Substitutions in a nanobody designed against an archaeal reverse transcriptase-like protein

The target was a reverse transcriptase-like protein from Archaea: MKIWVDGAGALLEGQKAKSCVVFEDGDVKVTRYDRGTNNEMEYTALLQALSDPRGDSATIYTDSQLLVGQLTKGWKVRAGNLRPLNERAKALLDERKATLIWIPREENRAGKVLEKDK

The starting nanobody, numbered sequentially rather than by an antibody scheme, was: QVKLEESGGGSVQAGGSLRLSCAASGHIDSISDMGWFRQVPGKEREGVARILLIGGLTWYADSVRDRFTISQDNAKNTVYLQMNSLKLEDTAIYYCTLGRPGFYSSDPPPAVWGQGTQVTVSS

All structures, and all gains, losses and neutral effects, were computed rather than measured.

The first variant, L52I, replaced a CDR2 leucine that rested against target Tyr33. It underperformed the starting design in silico by a wide margin. Ile52 still met Tyr33, but binder Asp33 lost its hydrogen bond to that tyrosine. Branching nearer the backbone may have fitted the site poorly.

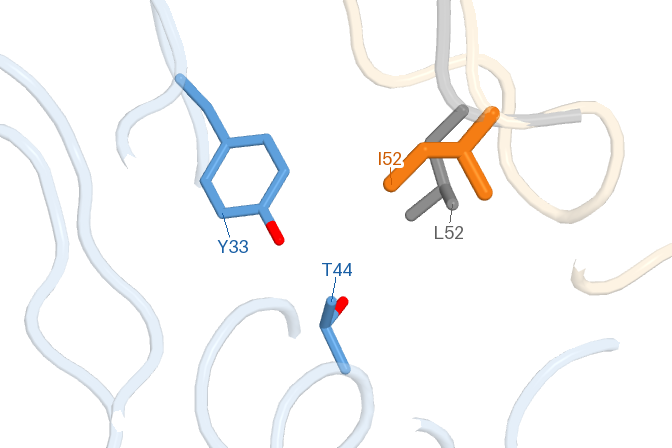
L52I near target Tyr33 and Thr44, with the old side chain gray, the new one orange and target residues blue. Each close-up shows one of several predicted models, with close polar atoms joined by dashes; only those that persist from model to model count as bonds in the text.

In L52P+L57F+G102S+D107Y, the original Leu52 and Leu57 shared target Tyr33, with Leu57 also reaching Met41. Gly102 grazed target Gln48 and Ser51, and Asp107 had no stable partner. The modelled interface deteriorated severely. No reliable binding arrangement emerged, and no single substitution could be blamed.

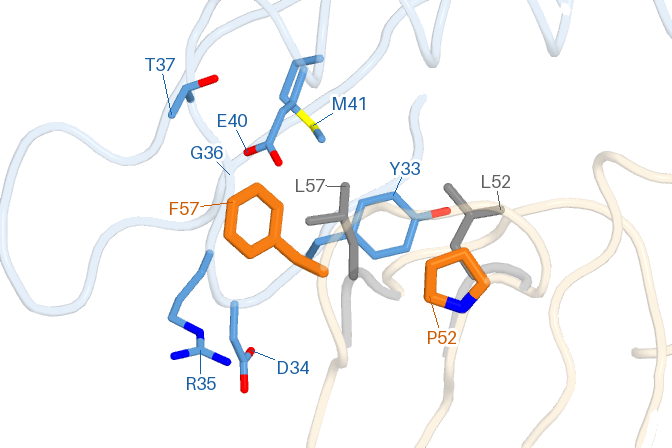
L52P+L57F, overlaid on the earlier pose, near target Tyr33, Glu40 and Met41.

I54T+Y104N altered an isoleucine lying against target Leu85 and Arg88 and a tyrosine that brushed target Thr31. The pair was predicted to diminish binding. Thr54 met Pro84 and Leu85, Asn104 had no lasting contact, and target Tyr33 lost its contacts with binder Asp33 and Leu52. Threonine may have been too small and polar for this largely hydrophobic patch.

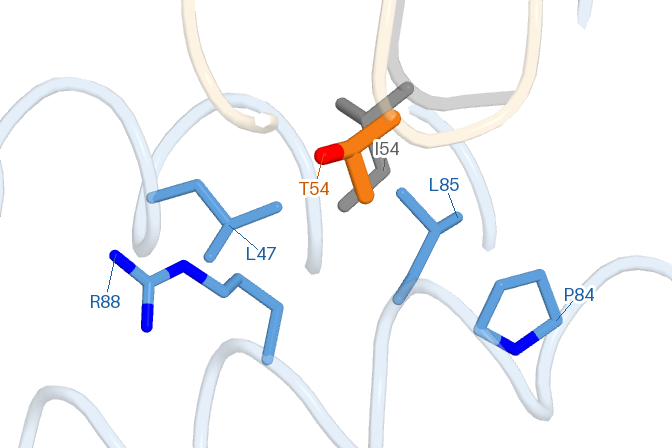
I54T near target Leu47, Pro84, Leu85 and Arg88.

I54V+Y104V+S105M+S106G changed the same two residues, plus two CDR3 serines without steady contacts. It was computed to be strongly unfavorable. Val54 also traded target Arg88 for Pro84, and Met105 reached Thr31 and Tyr33. Hydrogen bonds from binder Asp33 to Tyr33 and from binder Arg50 to the target Arg32 backbone disappeared, possibly outweighing the new packing.

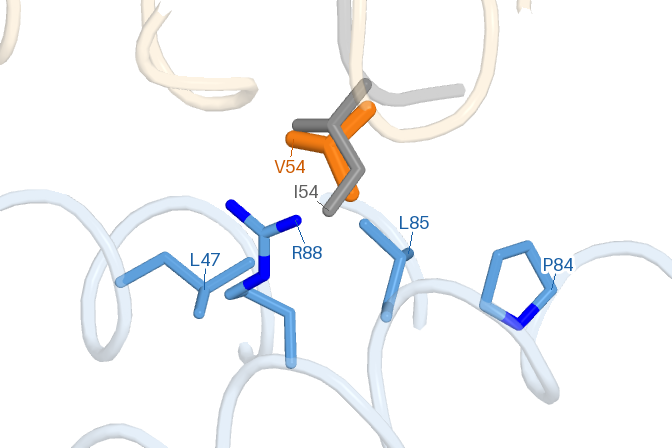
I54V near target Leu47, Pro84, Leu85 and Arg88.

Y104G+D107E removed the tyrosine beside target Thr31 and lengthened an unengaged aspartate. Predicted binding was essentially unchanged, and the starting design remained the running best. Gly104 had no steady contact and Glu107 only skimmed target Val30, suggesting that the tyrosine ring contributed little.

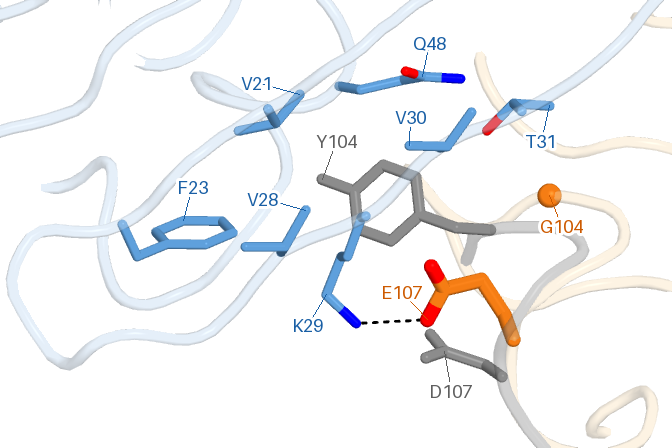
Y104G+D107E near target Val30, Thr31 and Gln48.

I31V shortened a CDR1 residue seated against target Leu47 and Gln48. This variant outperformed the starting design in silico and became the running best. Val31 kept both partners and added Ser51, while binder Ile54 reached Leu47 and binder Pro101 reached Ser51. The smaller hydrophobic side chain probably let the loops settle closer to this helix.

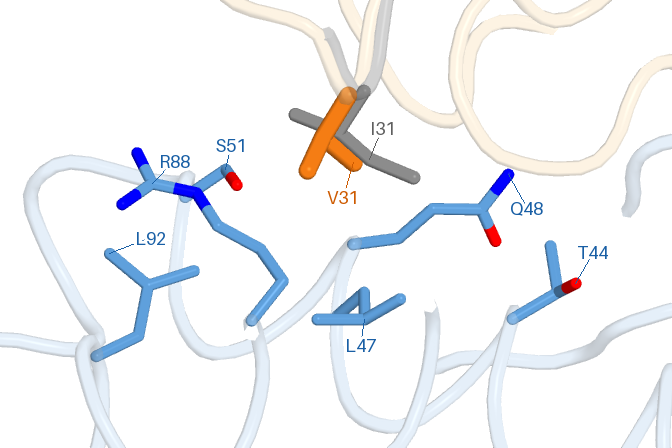
I31V near target Leu47, Gln48 and Ser51.

L52V shortened the leucine against target Tyr33 and was expected to reduce affinity. Val52 scarcely reached the ring, and hydrogen bonds from binder Asp33 to Tyr33 and from binder Tyr60 to target Asp34 were lost. Together with L52I, this suggested that the site preferred leucine's shape to a β-branched side chain.

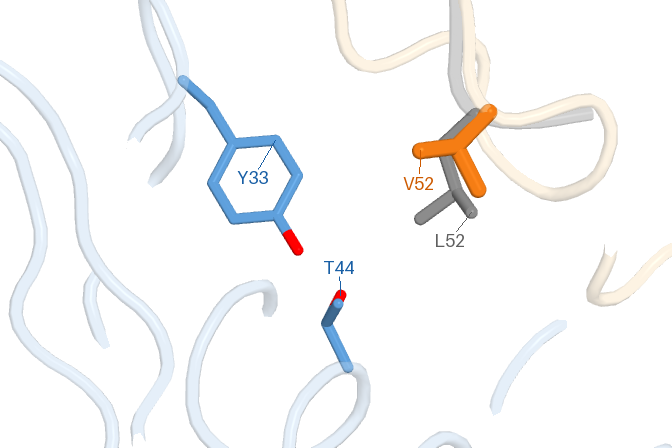
L52V near target Tyr33 and Thr44.

V31N+L57Y replaced the valine on target Leu47, Gln48 and Ser51 and the leucine on target Tyr33 and Met41. The modelled interface deteriorated. Asn31 hydrogen-bonded to Ser51 and the Leu47 backbone, and Tyr57 to Glu40, but binder Asp33 and Tyr60 lost their hydrogen bonds. The new bonds may not have repaid the cost of burying polar groups.

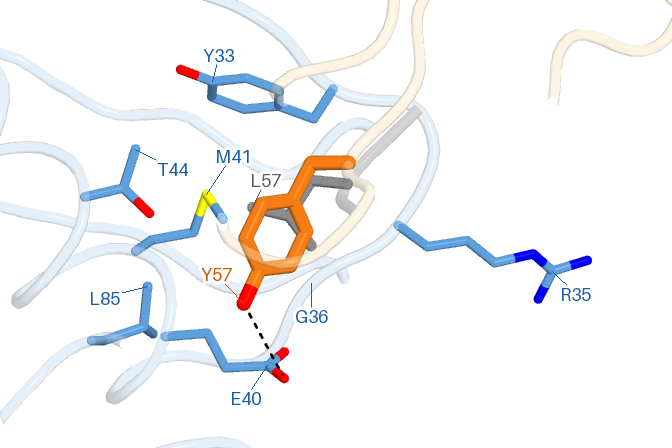
L57Y near target Tyr33, Glu40 and Met41.

In T58P+S106D, the original threonine shared a backbone hydrogen bond with target Asp34, while the serine was unengaged. The pair was predicted to boost binding and joined I31V in the running best. Pro58 kept the backbone bond and added packing on target Arg35, and Asp106 formed a salt bridge with target Arg32. Either gain could have offset the loss of the Asp33 and Tyr60 hydrogen bonds here.

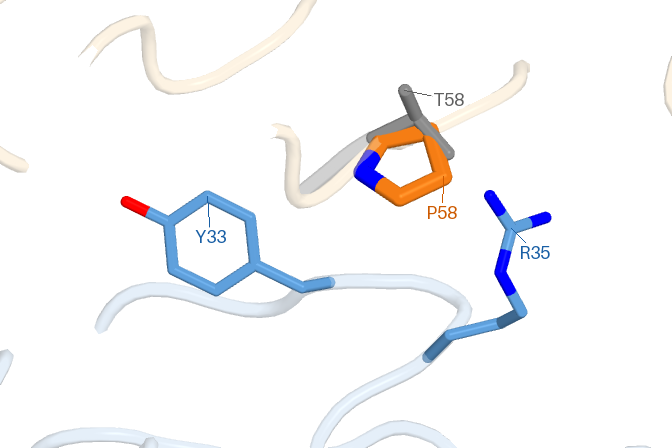
T58P near target Tyr33 and Arg35.

D33A+D106L removed two binder carboxylates, one now only grazing target Tyr33 and the other paired with target Arg32. A large drop in affinity was predicted. Neither new residue held a contact, the binder shifted, and its Arg50 lost the bond to the Arg32 backbone. Leucine's inability to pair with arginine plausibly contributed.

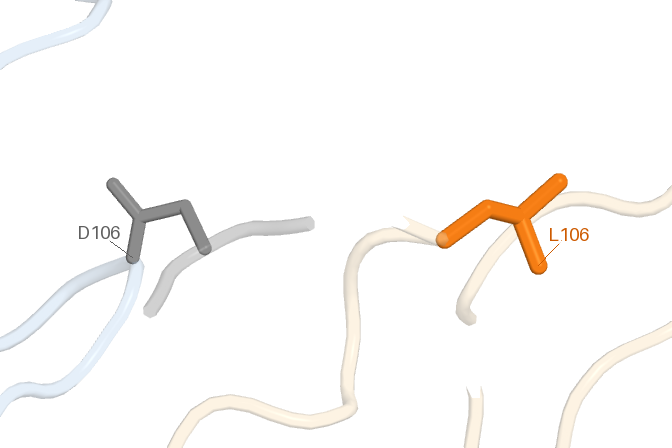
D106L, with the old binder overlaid on the new pose and no target residue near enough to draw.

D29P+L52Y+G55A+W59L replaced an aspartate salt-bridged to target Arg88, the leucine then on target Tyr33 and Thr44, an unengaged glycine, and a tryptophan against target Arg32. It greatly underperformed the running best in silico. Tyr52 kept both partners, but the salt bridge vanished, Leu59 made only glancing contacts and the binder moved, again losing the Arg50 bond. The individual effects could not be separated.

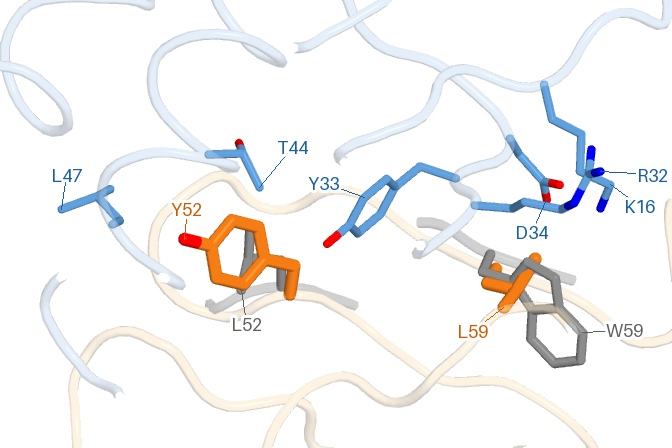
L52Y+W59L near target Arg32, Tyr33 and Thr44.

G55R+P101A changed the same glycine and a proline that lightly touched target Ser51. The combination was computed to be unfavorable. Arg55 formed a salt bridge with target Glu40 and a hydrogen bond to the Asn81 backbone, but binder Ile54 left Leu47 and binder Leu57 left Met41. The bulky arginine may have displaced its hydrophobic neighbors.

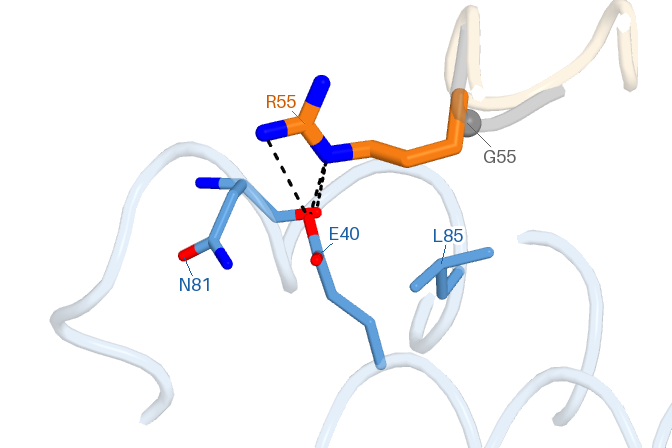
G55R near target Glu40, Asn81 and Leu85.

D29K+S105T reversed the charge facing target Arg88 and altered a serine that brushed target Val30 and Thr31. The computed effect was neutral, and neither substitution was kept. Lys29 only grazed Arg88, while binder Val31 and Asp33 gained hydrogen bonds to target Ser51 and Tyr33. The salt bridge thus appeared dispensable, or its loss was compensated.

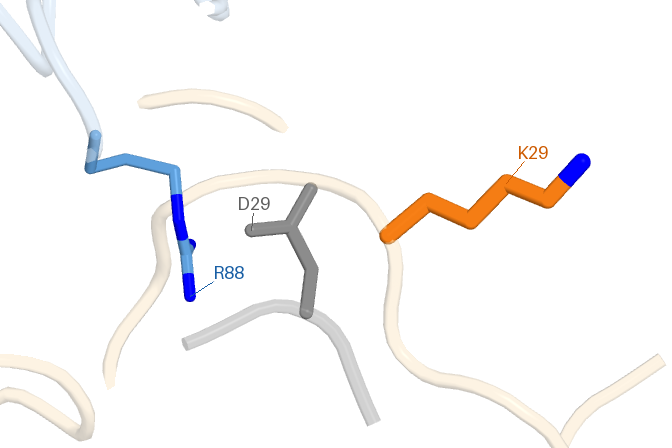
D29K near target Arg88.

G56D+Y104G+D106Q+P108L changed a glycine close to target Arg35, the tyrosine then contacting target Thr31 and Gln48, the aspartate paired with target Arg32, and an unengaged proline. The modelled interface improved, and all four entered the running best. Asp56 formed a salt bridge and a backbone hydrogen bond with Arg35, while Gln106 hydrogen-bonded to the backbone of target Val30 and Arg32. Gly104 and Leu108 had no steady partners, but the backbones of binder Gly102 and Tyr60 bonded to Gln48 and Asp34. The added polar contacts likely helped, although no substitution was isolated.

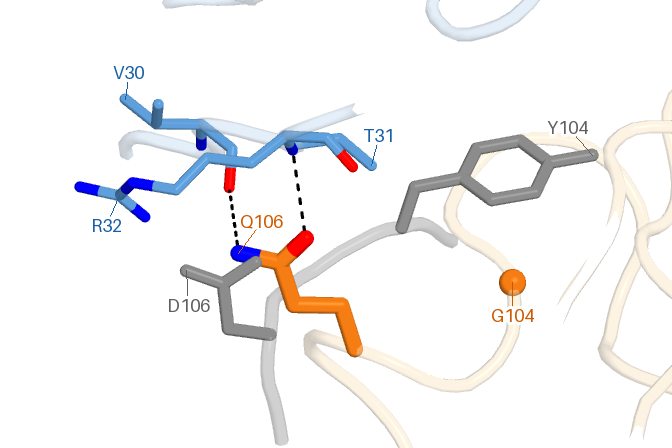
Y104G+D106Q near target Val30, Thr31 and Arg32, with the old binder overlaid on the new pose.

P58I+F103Y replaced the proline against target Arg35 and a phenylalanine nestled among target Val21, Phe23, Lys29, Gln48 and Asp52. It was expected to reduce affinity. Ile58 kept the backbone bond to Asp34 but left Arg35, and the Asp56 salt bridge broke. Tyr103 hydrogen-bonded to Asp52 but packed only on Lys29, suggesting that its hydroxyl drew the ring off the hydrophobic residues.

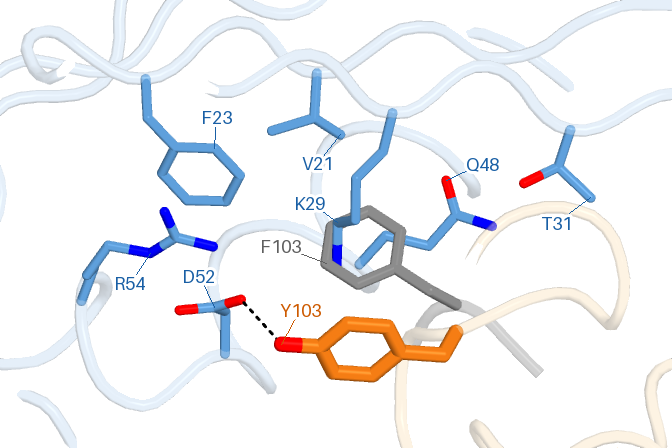
F103Y near target Val21, Phe23, Lys29 and Asp52.

R50S+L52K replaced the arginine bonded to the target Arg32 backbone and the leucine on target Tyr33. Predicted binding diminished sharply. No dependable pose was found, perhaps because serine was too short to make the bond and lysine brought charge to a hydrophobic contact.

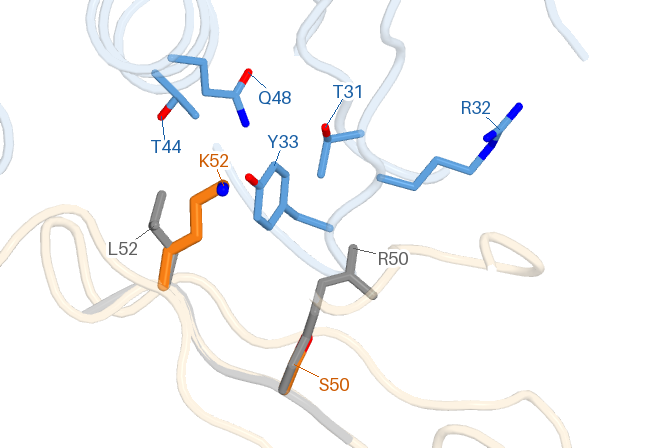
R50S+L52K, overlaid on the earlier pose, near target Arg32, Tyr33 and Thr44.

The best design overall carried I31V+G56D+T58P+Y104G+S106Q+P108L and far outperformed the starting nanobody in silico, with a confidently modelled interface: QVKLEESGGGSVQAGGSLRLSCAASGHIDSVSDMGWFRQVPGKEREGVARILLIGDLPWYADSVRDRFTISQDNAKNTVYLQMNSLKLEDTAIYYCTLGRPGFGSQDLPPAVWGQGTQVTVSS

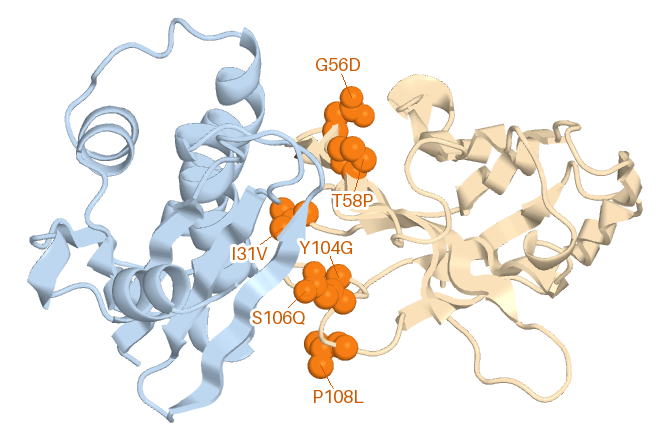
The final complex, with the target pale blue, the binder pale orange and side chains differing from the start as orange spheres.

The predictions favored hydrophobic side chains of closely matched size. Binder Val31 sat on target Leu47, Leu52 on Tyr33, Ile54 among Leu47, Pro84, Leu85 and Arg88, Leu57 on Tyr33 and Met41, and Phe103 against Val21 and Phe23. Single substitutions supported valine over isoleucine at position 31 and leucine over isoleucine or valine at 52, whereas the other preferences were inferred from combined changes.

The predictions also favored polar partners along target Val30 to Arg35. Binder Arg50 and Gln106 bonded to the target backbone, Pro58, Tyr60 and Arg65 engaged Asp34, and an acidic residue at 56 paired with Arg35. Binder Tyr104 and the Asp29 salt bridge appeared less important. The changes to avoid, by these calculations, were replacing Leu52, shrinking Ile54, losing the Arg50 hydrogen bond, and adding polar contacts at the expense of existing hydrophobic packing.